The target was a pre-peptidase C-terminal domain-containing protein from Alkalispirochaeta.

Target sequence: MRPLFTALVVVLLGTVQAHGQDWQLAPAYGDRQLSAGFLPDPHLVRVVAGGDVDLSQVGYQGFISEAPDFDLWYKAGDEGLTITVENASGGTVLLVNDPRGHWHFRSSSGGSPPLIRFPTPPEGLYNIWVGSLRRGTYPSASLVITEFYPYPR

Starting binder: QRLTAEEIKEAFRRLKPSSGGRRERARRLLAEAAELLASGDNPELTDDGETFTLEELAESLRWNVEHNPDQ

In silico complex, binder last:
């Protein structure tokens, strides 16, 4: 049985207090274990971005669902790991809680899709949210998980 | 020599993201997969307990050709 408090998530959840990001909730679009060298690569998850949780409460931008959109259980190897969003029908943001409990945030507000790169990805659970830039919008999008660097141009 | 679908999968697994020539090698594997698909061969493949088709593997090879301009 895995201890409830093994992750540093309690610290992050405690700081938010709105509990808008709760990695303990079941992910809306499922979960997957991927080991380094996984195939197919990229792994693609179709999602609808957005939700009612306003990230401005913690100094970020955008709107997410309370539950993660996807949980990744990653077995690390010697390659980097990239999480990004493609083919979005509107503005998106990407929020990730990594296995060490660290939060990573990127927005498409710079004209490029949100992209988070882990050059030395820790092994374990990644909670992933794909949010919308604007309240009340729900862009369709593809969540992309890959060990092959997507070229960000 | 013609590759089987399993051999294409294993060659893709050995395609290291950090090595040079990734796009060219992905293009060659994609061409092999395309020949099998054109002949009507779209077998299921298994990796780490998950199944996918040769067509799905070819899609990820195409993604690598299109999105990874590095050598």
């Amino acid at each position: 049985m895995r201890p409830l408090f093994t992750a540093l998530v309690v610290v992050l959840l405690g700081t938010v207090q709105a509990h808008g990001q709760d990695w303990q909730l079941a992910p809306a679009y499922g979960d997957r274990q991927l080991s380094a060298g996984f195939l197919p690569d990229p792994h693609l998850v179709r999602v609808v971005a957005g939700g009612d949780v306003d990230l401005s409460q913690v100094g970020y931008q955008g709107f997410i669902s309370e539950a993660p959109d996807f949980d990744l259980w990653y077995k690390a190897g010697d390659e980097g790991l990239t999480i990004t969003v493609e083919n979005a029908s509107g503005g998106t943001v990407l929020l990730v809680n990594d296995p060490r409990g660290h939060w990573h945030f990127r927005s498409s507000s710079g004209g490029s899709p949100p992209l988070i790169r882990f050059p030395t990805p820790p092994e374990g659970l990644y909670n992933i949210w794909v949010g919308s830039l604007r309240r009340g919008t729900y862009p369709s999008a593809s969540l992309v998980i890959t060990e092959f660097y997507p070229y960000p141009r | 020599q013609r590759l089987t679908a399993e051999e294409i999968k294993e060659a893709f697994r050995r395609l290291k993201p950090s090595s040079g020539g990734r796009r060219e090698r992905a293009r060659r594997l994609l061409a092999e997969a395309a020949e099998l698909l054109a002949s009507g061969d779209n077998p299921e493949l298994t990796d780490d307990g998950e199944t996918f088709t040769l067509e799905e593997l070819a899609e990820s090879l195409r993604w690598n050709v299109e999105h990874n301009p590095d050598q």

All complexes described here were modeled, so every contact and binding outcome is a prediction rather than a measurement.

## Variant 1: S18R

S18R was predicted to destabilize the complex. Ser18, in a binder loop, had hydrogen-bonded to the target's Glu79. Arginine might seem a natural partner for a glutamate, but it found no steady contact, perhaps because it was too long to reproduce that close interaction. The starting design remained the incumbent.

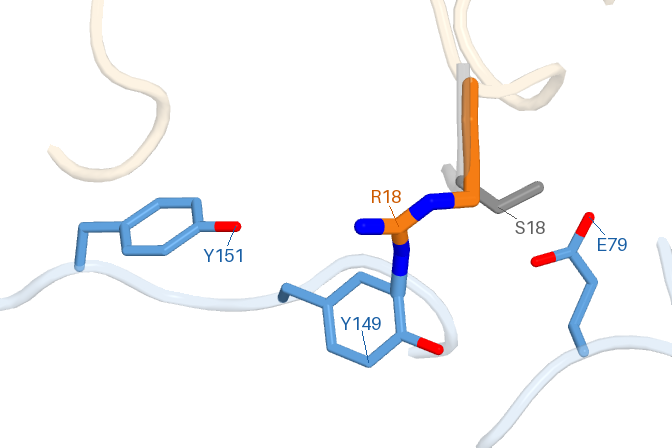
S18R near target Glu79, Tyr149 and Tyr151, with the old side chain gray, the new one orange and target residues blue. The close-ups each come from a single predicted structure, whose polar contacts are dashed; some don't hold up in repeat predictions, and the text doesn't count them.

## Variant 2: L15M

With L15M, predicted affinity rose. Leu15, on the binder's first helix, had only grazed the target's Phe148, whereas methionine packed against it. The longer, flexible side chain probably reached the ring more easily than branched leucine could. This variant became the incumbent.

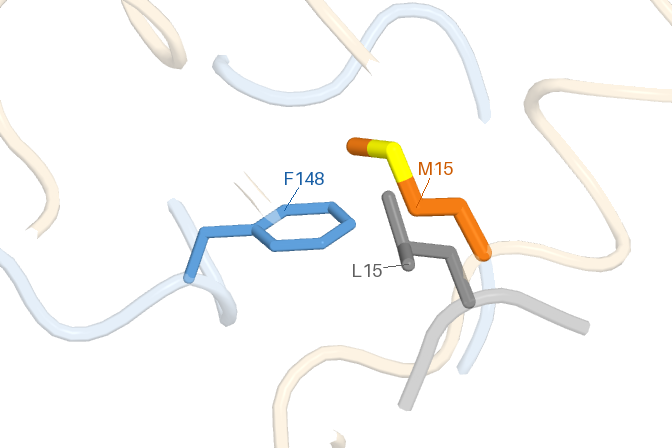
L15M beside target Phe148.

## Variant 3: R13V, D48E, E59D

Together, R13V, D48E and E59D made a far poorer predicted binder. In the incumbent, Arg13 had brushed the target's Gly37 and Leu39, Asp48 had lightly touched its Ser35, and Glu59 had rested against its Leu44. The variant could not be placed reliably on the target, so there were no new contacts to compare. No single change could be blamed, and none was kept.

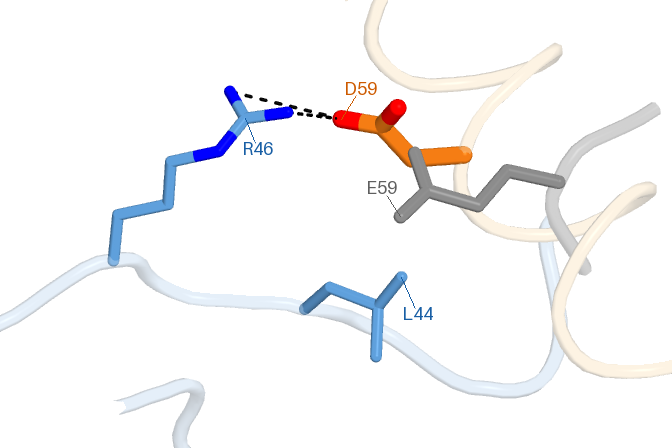
E59D with target Leu44 and Arg46.

## Variant 4: D48F, E50L, F52D

The combination of D48F, E50L and F52D was expected to reduce affinity sharply, and was discarded. Binder Asp48 had made little contact, but on the second strand Glu50 had formed a salt bridge with target Arg32, and Phe52 had covered target Leu39 and Pro40. No dependable binding mode emerged. Putting a carboxylate against that nonpolar pair was a plausible cause, although it was not tested separately.

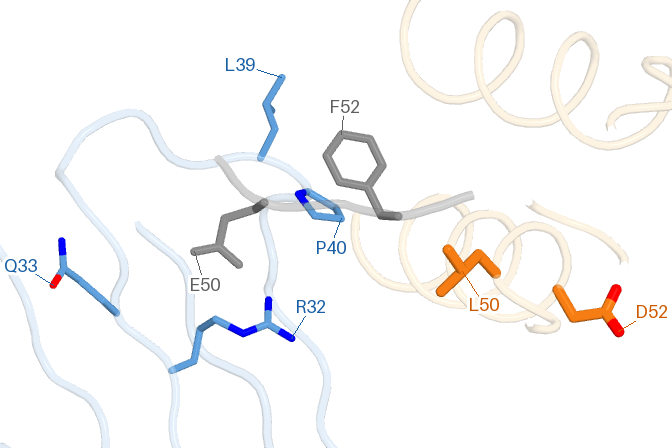
E50L and F52D laid onto the earlier design's pose, with target Arg32, Gln33, Leu39 and Pro40.

## Variant 5: R22L

R22L was predicted to stabilize the complex and was carried forward alongside L15M. Both arginine and leucine at this position on the binder's second helix packed against target Phe148, so the gain may have come from giving the ring an entirely nonpolar neighbor. Elsewhere, binder Trp63 gained packing with target Glu86 and lost it with Phe148, while binder Ser60 lost a hydrogen bond to the backbone of target Pro42.

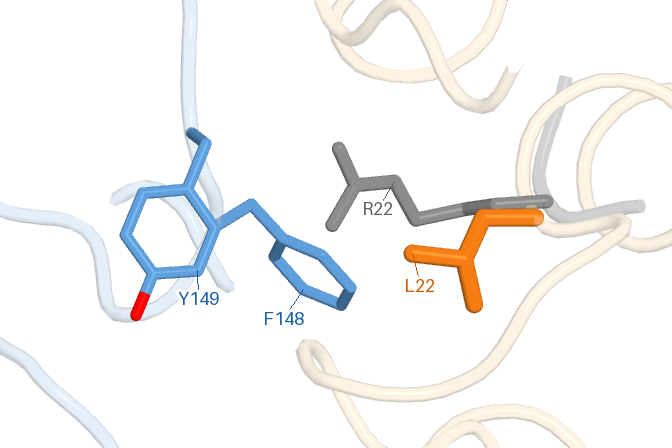
R22L next to target Phe148 and Tyr149.

## Variant 6: F12Q

Predicted affinity fell steeply with F12Q. Phe12, on the binder's first helix, had lain against both Leu39 and Phe148 of the target, and the glutamine variant had no trustworthy pose. In this background, the remaining contacts apparently could not make up for the missing ring. The incumbent stayed.

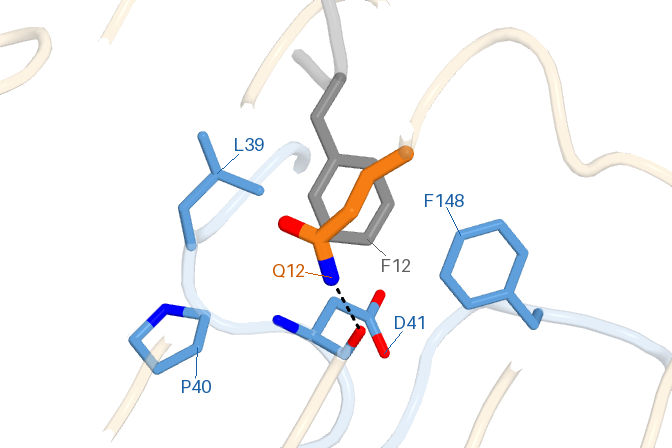
F12Q among target Leu39, Pro40, Asp41 and Phe148.

## Variant 7: F12Q, P17E, E50Q

Combining F12Q with P17E and E50Q gave a much poorer predicted binder than the incumbent. Gln12 traded phenylalanine's contacts for packing on target Pro40 and Asp41 and a hydrogen bond to the Asp41 backbone. Glu17 kept none of proline's packing on target Glu79, Glu147 and Phe148, and Gln50 only skimmed target Arg32.

Binder Lys9 reached target Leu39, and binder Lys16 engaged Asp41 and the Phe38 backbone. These gains seemingly did not offset the losses, which included two contacts with Phe148, and the changes were dropped.

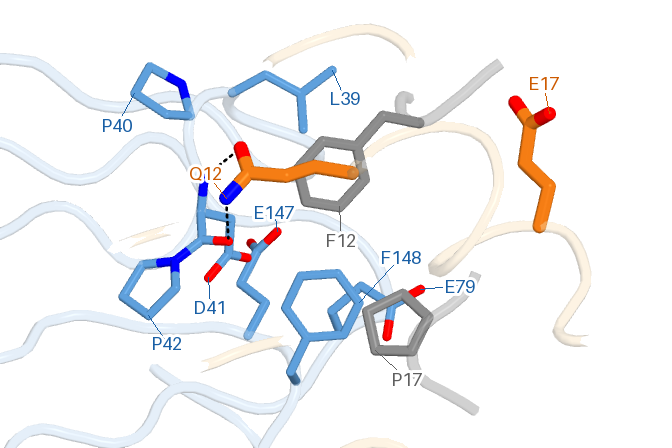
F12Q and P17E with target Leu39, Pro40, Asp41, Pro42, Glu79, Glu147 and Phe148.

## Variant 8: N68L

N68L left predicted affinity essentially unchanged. Asn68, in the binder's C-terminal loop, had hovered at the edge of target Phe148, Tyr149 and Pro150, and leucine settled onto Phe148. However, target Leu39 lost its packing with binder Arg13 and its backbone hydrogen bond with binder Asp47, which may have canceled the benefit. The incumbent was retained.

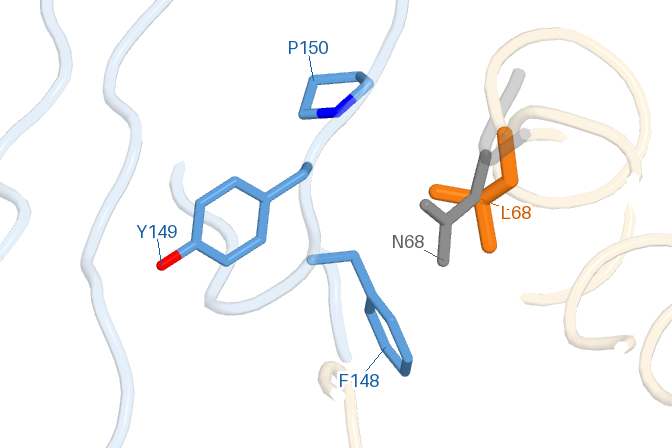
N68L alongside target Phe148, Tyr149 and Pro150.

## Variant 9: M15T

M15T was predicted to destabilize the complex severely, so methionine stayed. Threonine made only glancing contact with target Phe148, where methionine had packed. As with the original leucine, reach seemed to matter, and threonine's polarity and lower helix propensity may have added to the cost.

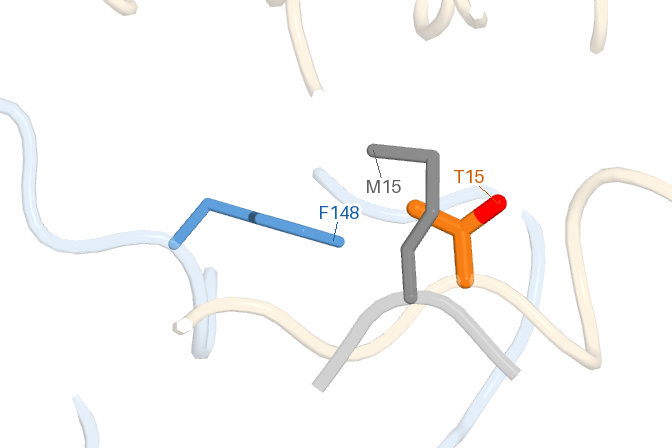
M15T facing target Phe148.

## Variant 10: E50Q

On its own, E50Q was neither a better nor a poorer predicted binder, and it was not adopted. Glutamine gave up the salt bridge to target Arg32 but still packed against that residue, hydrogen-bonding to it and to the backbone of target Gln33. A neutral amide could apparently stand in for the charge here.

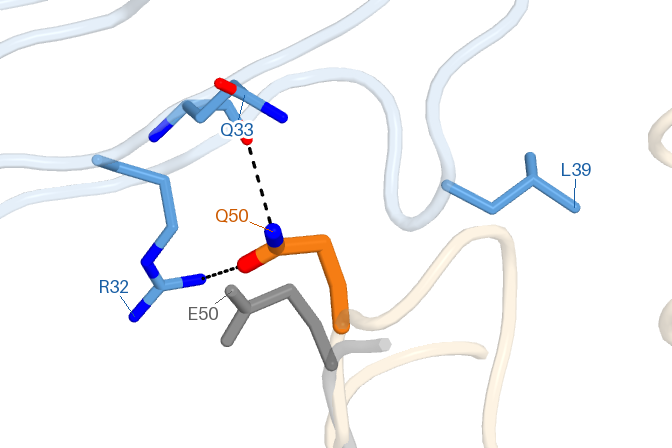
E50Q with target Arg32, Gln33 and Leu39.

## Variant 11: L57R

A large drop in predicted affinity followed L57R. Leu57, on the binder's third helix, had sat against target Pro40, and the arginine variant found no convincing placement. A long, charged side chain probably suited this nonpolar contact poorly, so leucine was kept.

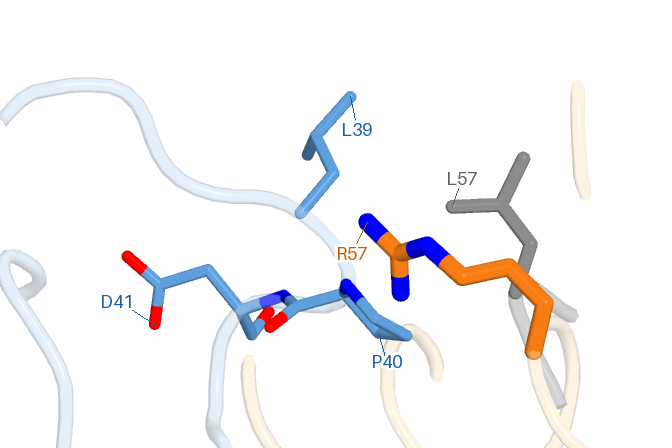
L57R laid onto the earlier design's pose, near target Leu39, Pro40 and Asp41.

## Variant 12: E56W

E56W was expected to reduce affinity. Glutamate and tryptophan at this position on the binder's third helix both made only marginal contact with target Pro40, so the large ring added no real packing. The contacts did not explain the decline, and the incumbent stood.

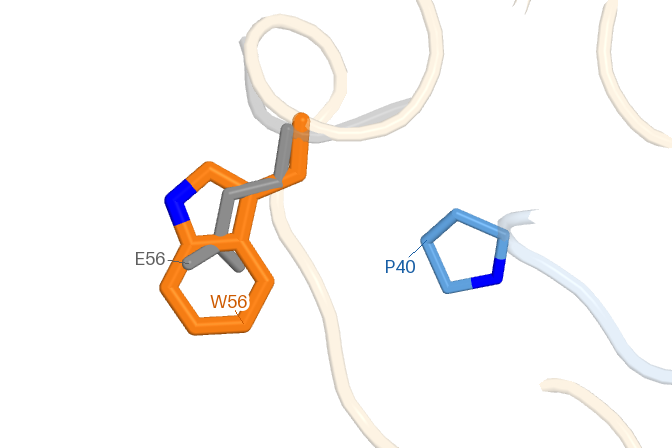
E56W near target Pro40.

## Variant 13: P17E, E50Q, N68L

P17E, E50Q and N68L together were expected to enhance affinity, and all three entered the incumbent. Glu17 again lost proline's contacts, Gln50 exchanged the salt bridge with target Arg32 for a hydrogen bond to the Gln33 backbone, and Leu68 packed on target Phe148. Binder Lys16 gained packing on target Gly37 and Asp41 and a hydrogen bond to the Phe38 backbone. Meanwhile, binder Asp47 and Asp48 lost their hydrogen bonds to target Leu39 and Ser35, and binder Ser60 slipped off Pro40.

E50Q and N68L had each been neutral alone. Removing the proline may have let neighboring Lys16 reposition, as variant 7 also suggested, but P17E was never tested by itself, so the credit belonged to the combination.

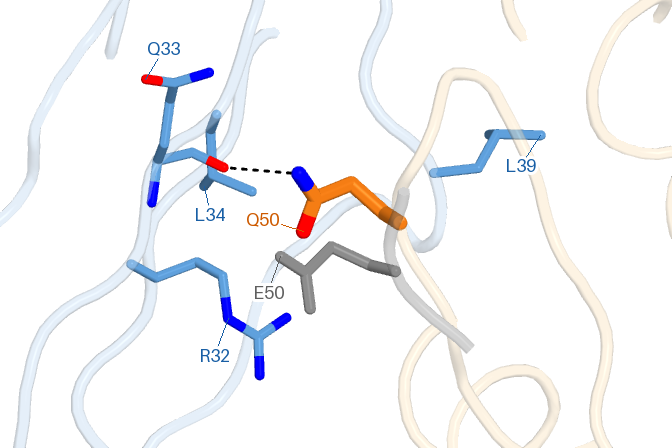
E50Q with target Arg32, Gln33, Leu34 and Leu39.

## Variant 14: S60Y

S60Y made a far poorer predicted binder and was rejected. Ser60, on the binder's third helix, had nestled against target Pro42 and hydrogen-bonded to its backbone. With tyrosine the model reached no reliable arrangement, most likely because the helix lay too close to the target loop to admit a ring.

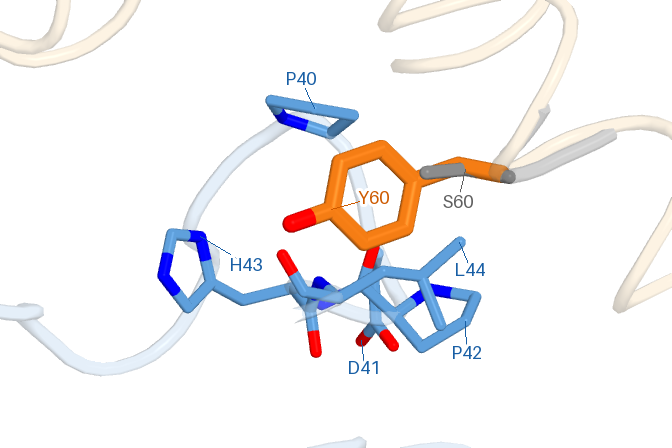
S60Y laid onto the earlier design's pose, beside target Pro40, Asp41, Pro42, His43 and Leu44.

## Variant 15: N64R

N64R was predicted to destabilize the complex greatly. Like asparagine at this third-helix position, arginine hydrogen-bonded to the backbone of target Asp41 and packed on Phe148. Binder Trp63 even gained contact with Phe148, but binder Lys16 lost its hold on target Gly37, Phe38 and Asp41. A second long, positive side chain near Asp41 may have displaced the lysine. Asn64 was retained.

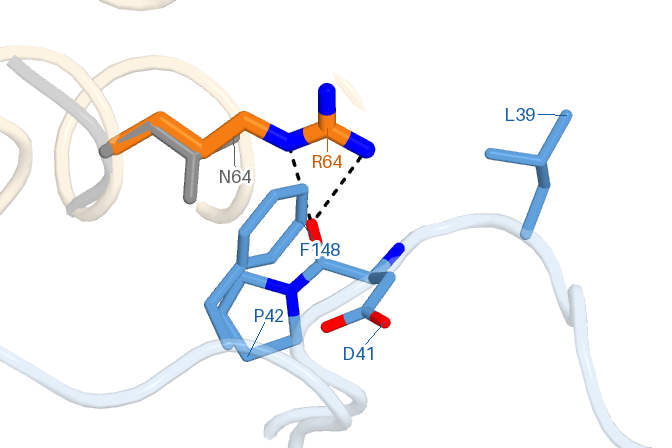
N64R amid target Leu39, Asp41, Pro42 and Phe148.

## Variant 16: F12Q

Applied to the updated incumbent, F12Q raised predicted affinity and was kept. Like phenylalanine, glutamine packed on target Leu39 and Asp41, but it exchanged the Phe148 contact for a hydrogen bond to the Asp41 backbone. Binder Asp47, Asp48 and Ser60 recovered the contacts lost in variant 13. In return, binder Leu22 left target Phe148, Gln50 lost its bond to target Gln33, and Lys16 stopped packing on target Glu147.

This design differed from variant 7 only by N68L, so a change that had been neutral alone mattered greatly here. Leu68 plausibly covered Phe148 well enough to free position 12 for a polar role.

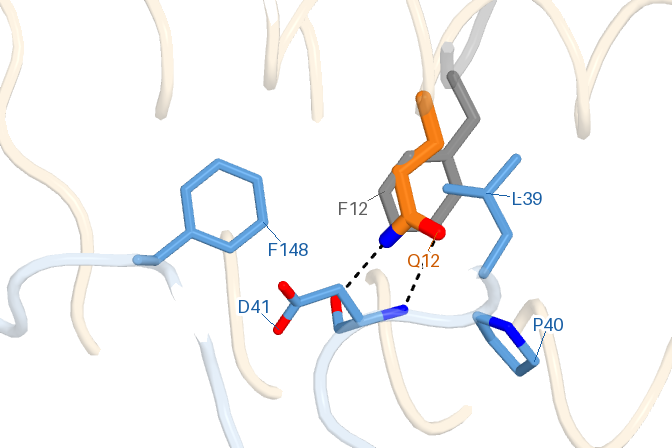
F12Q against target Leu39, Pro40, Asp41 and Phe148.

## The resulting design

Variant 16 was the best overall. It carried F12Q, L15M, P17E, R22L, E50Q and N68L, had a confidently modeled interface, and was a far better predicted binder than the starting design.

Final binder: QRLTAEEIKEAQRRMKESSGGLRERARRLLAEAAELLASGDNPELTDDGQTFTLEELAESLRWNVEHLPDQ

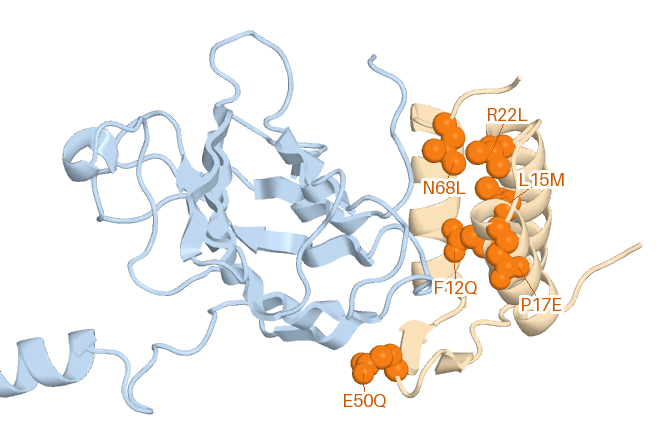
The whole final complex, with the target pale blue, the binder pale orange and side chains that differ from the start shown as orange spheres.

## What this target wants

The predictions favored a close fit along the target's Gly37 to Pro42 loop. Nonpolar binder residues Phe52 and Leu57 covered Leu39 and Pro40 between them, while small Ser60 fitted against Pro40 and Pro42. The loop's backbone took hydrogen bonds from binder Gln12, Lys16, Asp47 and Asn64, and Lys16 also formed salt bridges with target Asp41 and Glu147.

The models also favored nonpolar cover for target Phe148. Binder Met15 and Leu22 helped early, although neither was among the final contacts. By then the cover came from Leu68, the chain of Lys16, and Trp63, whose large ring also spanned target Pro42, Val144, Thr146 and Pro150. Near target Arg32, binder position 50 accepted either glutamate or glutamine.

The predictions argued against arginine at binder positions 18, 57 and 64, bulky rings at 56 and 60, and threonine at 15. They favored glutamine over phenylalanine at 12 only with Leu68 present alongside Glu17 and Gln50, so a change rejected in one background could be worth retrying once its surroundings had changed.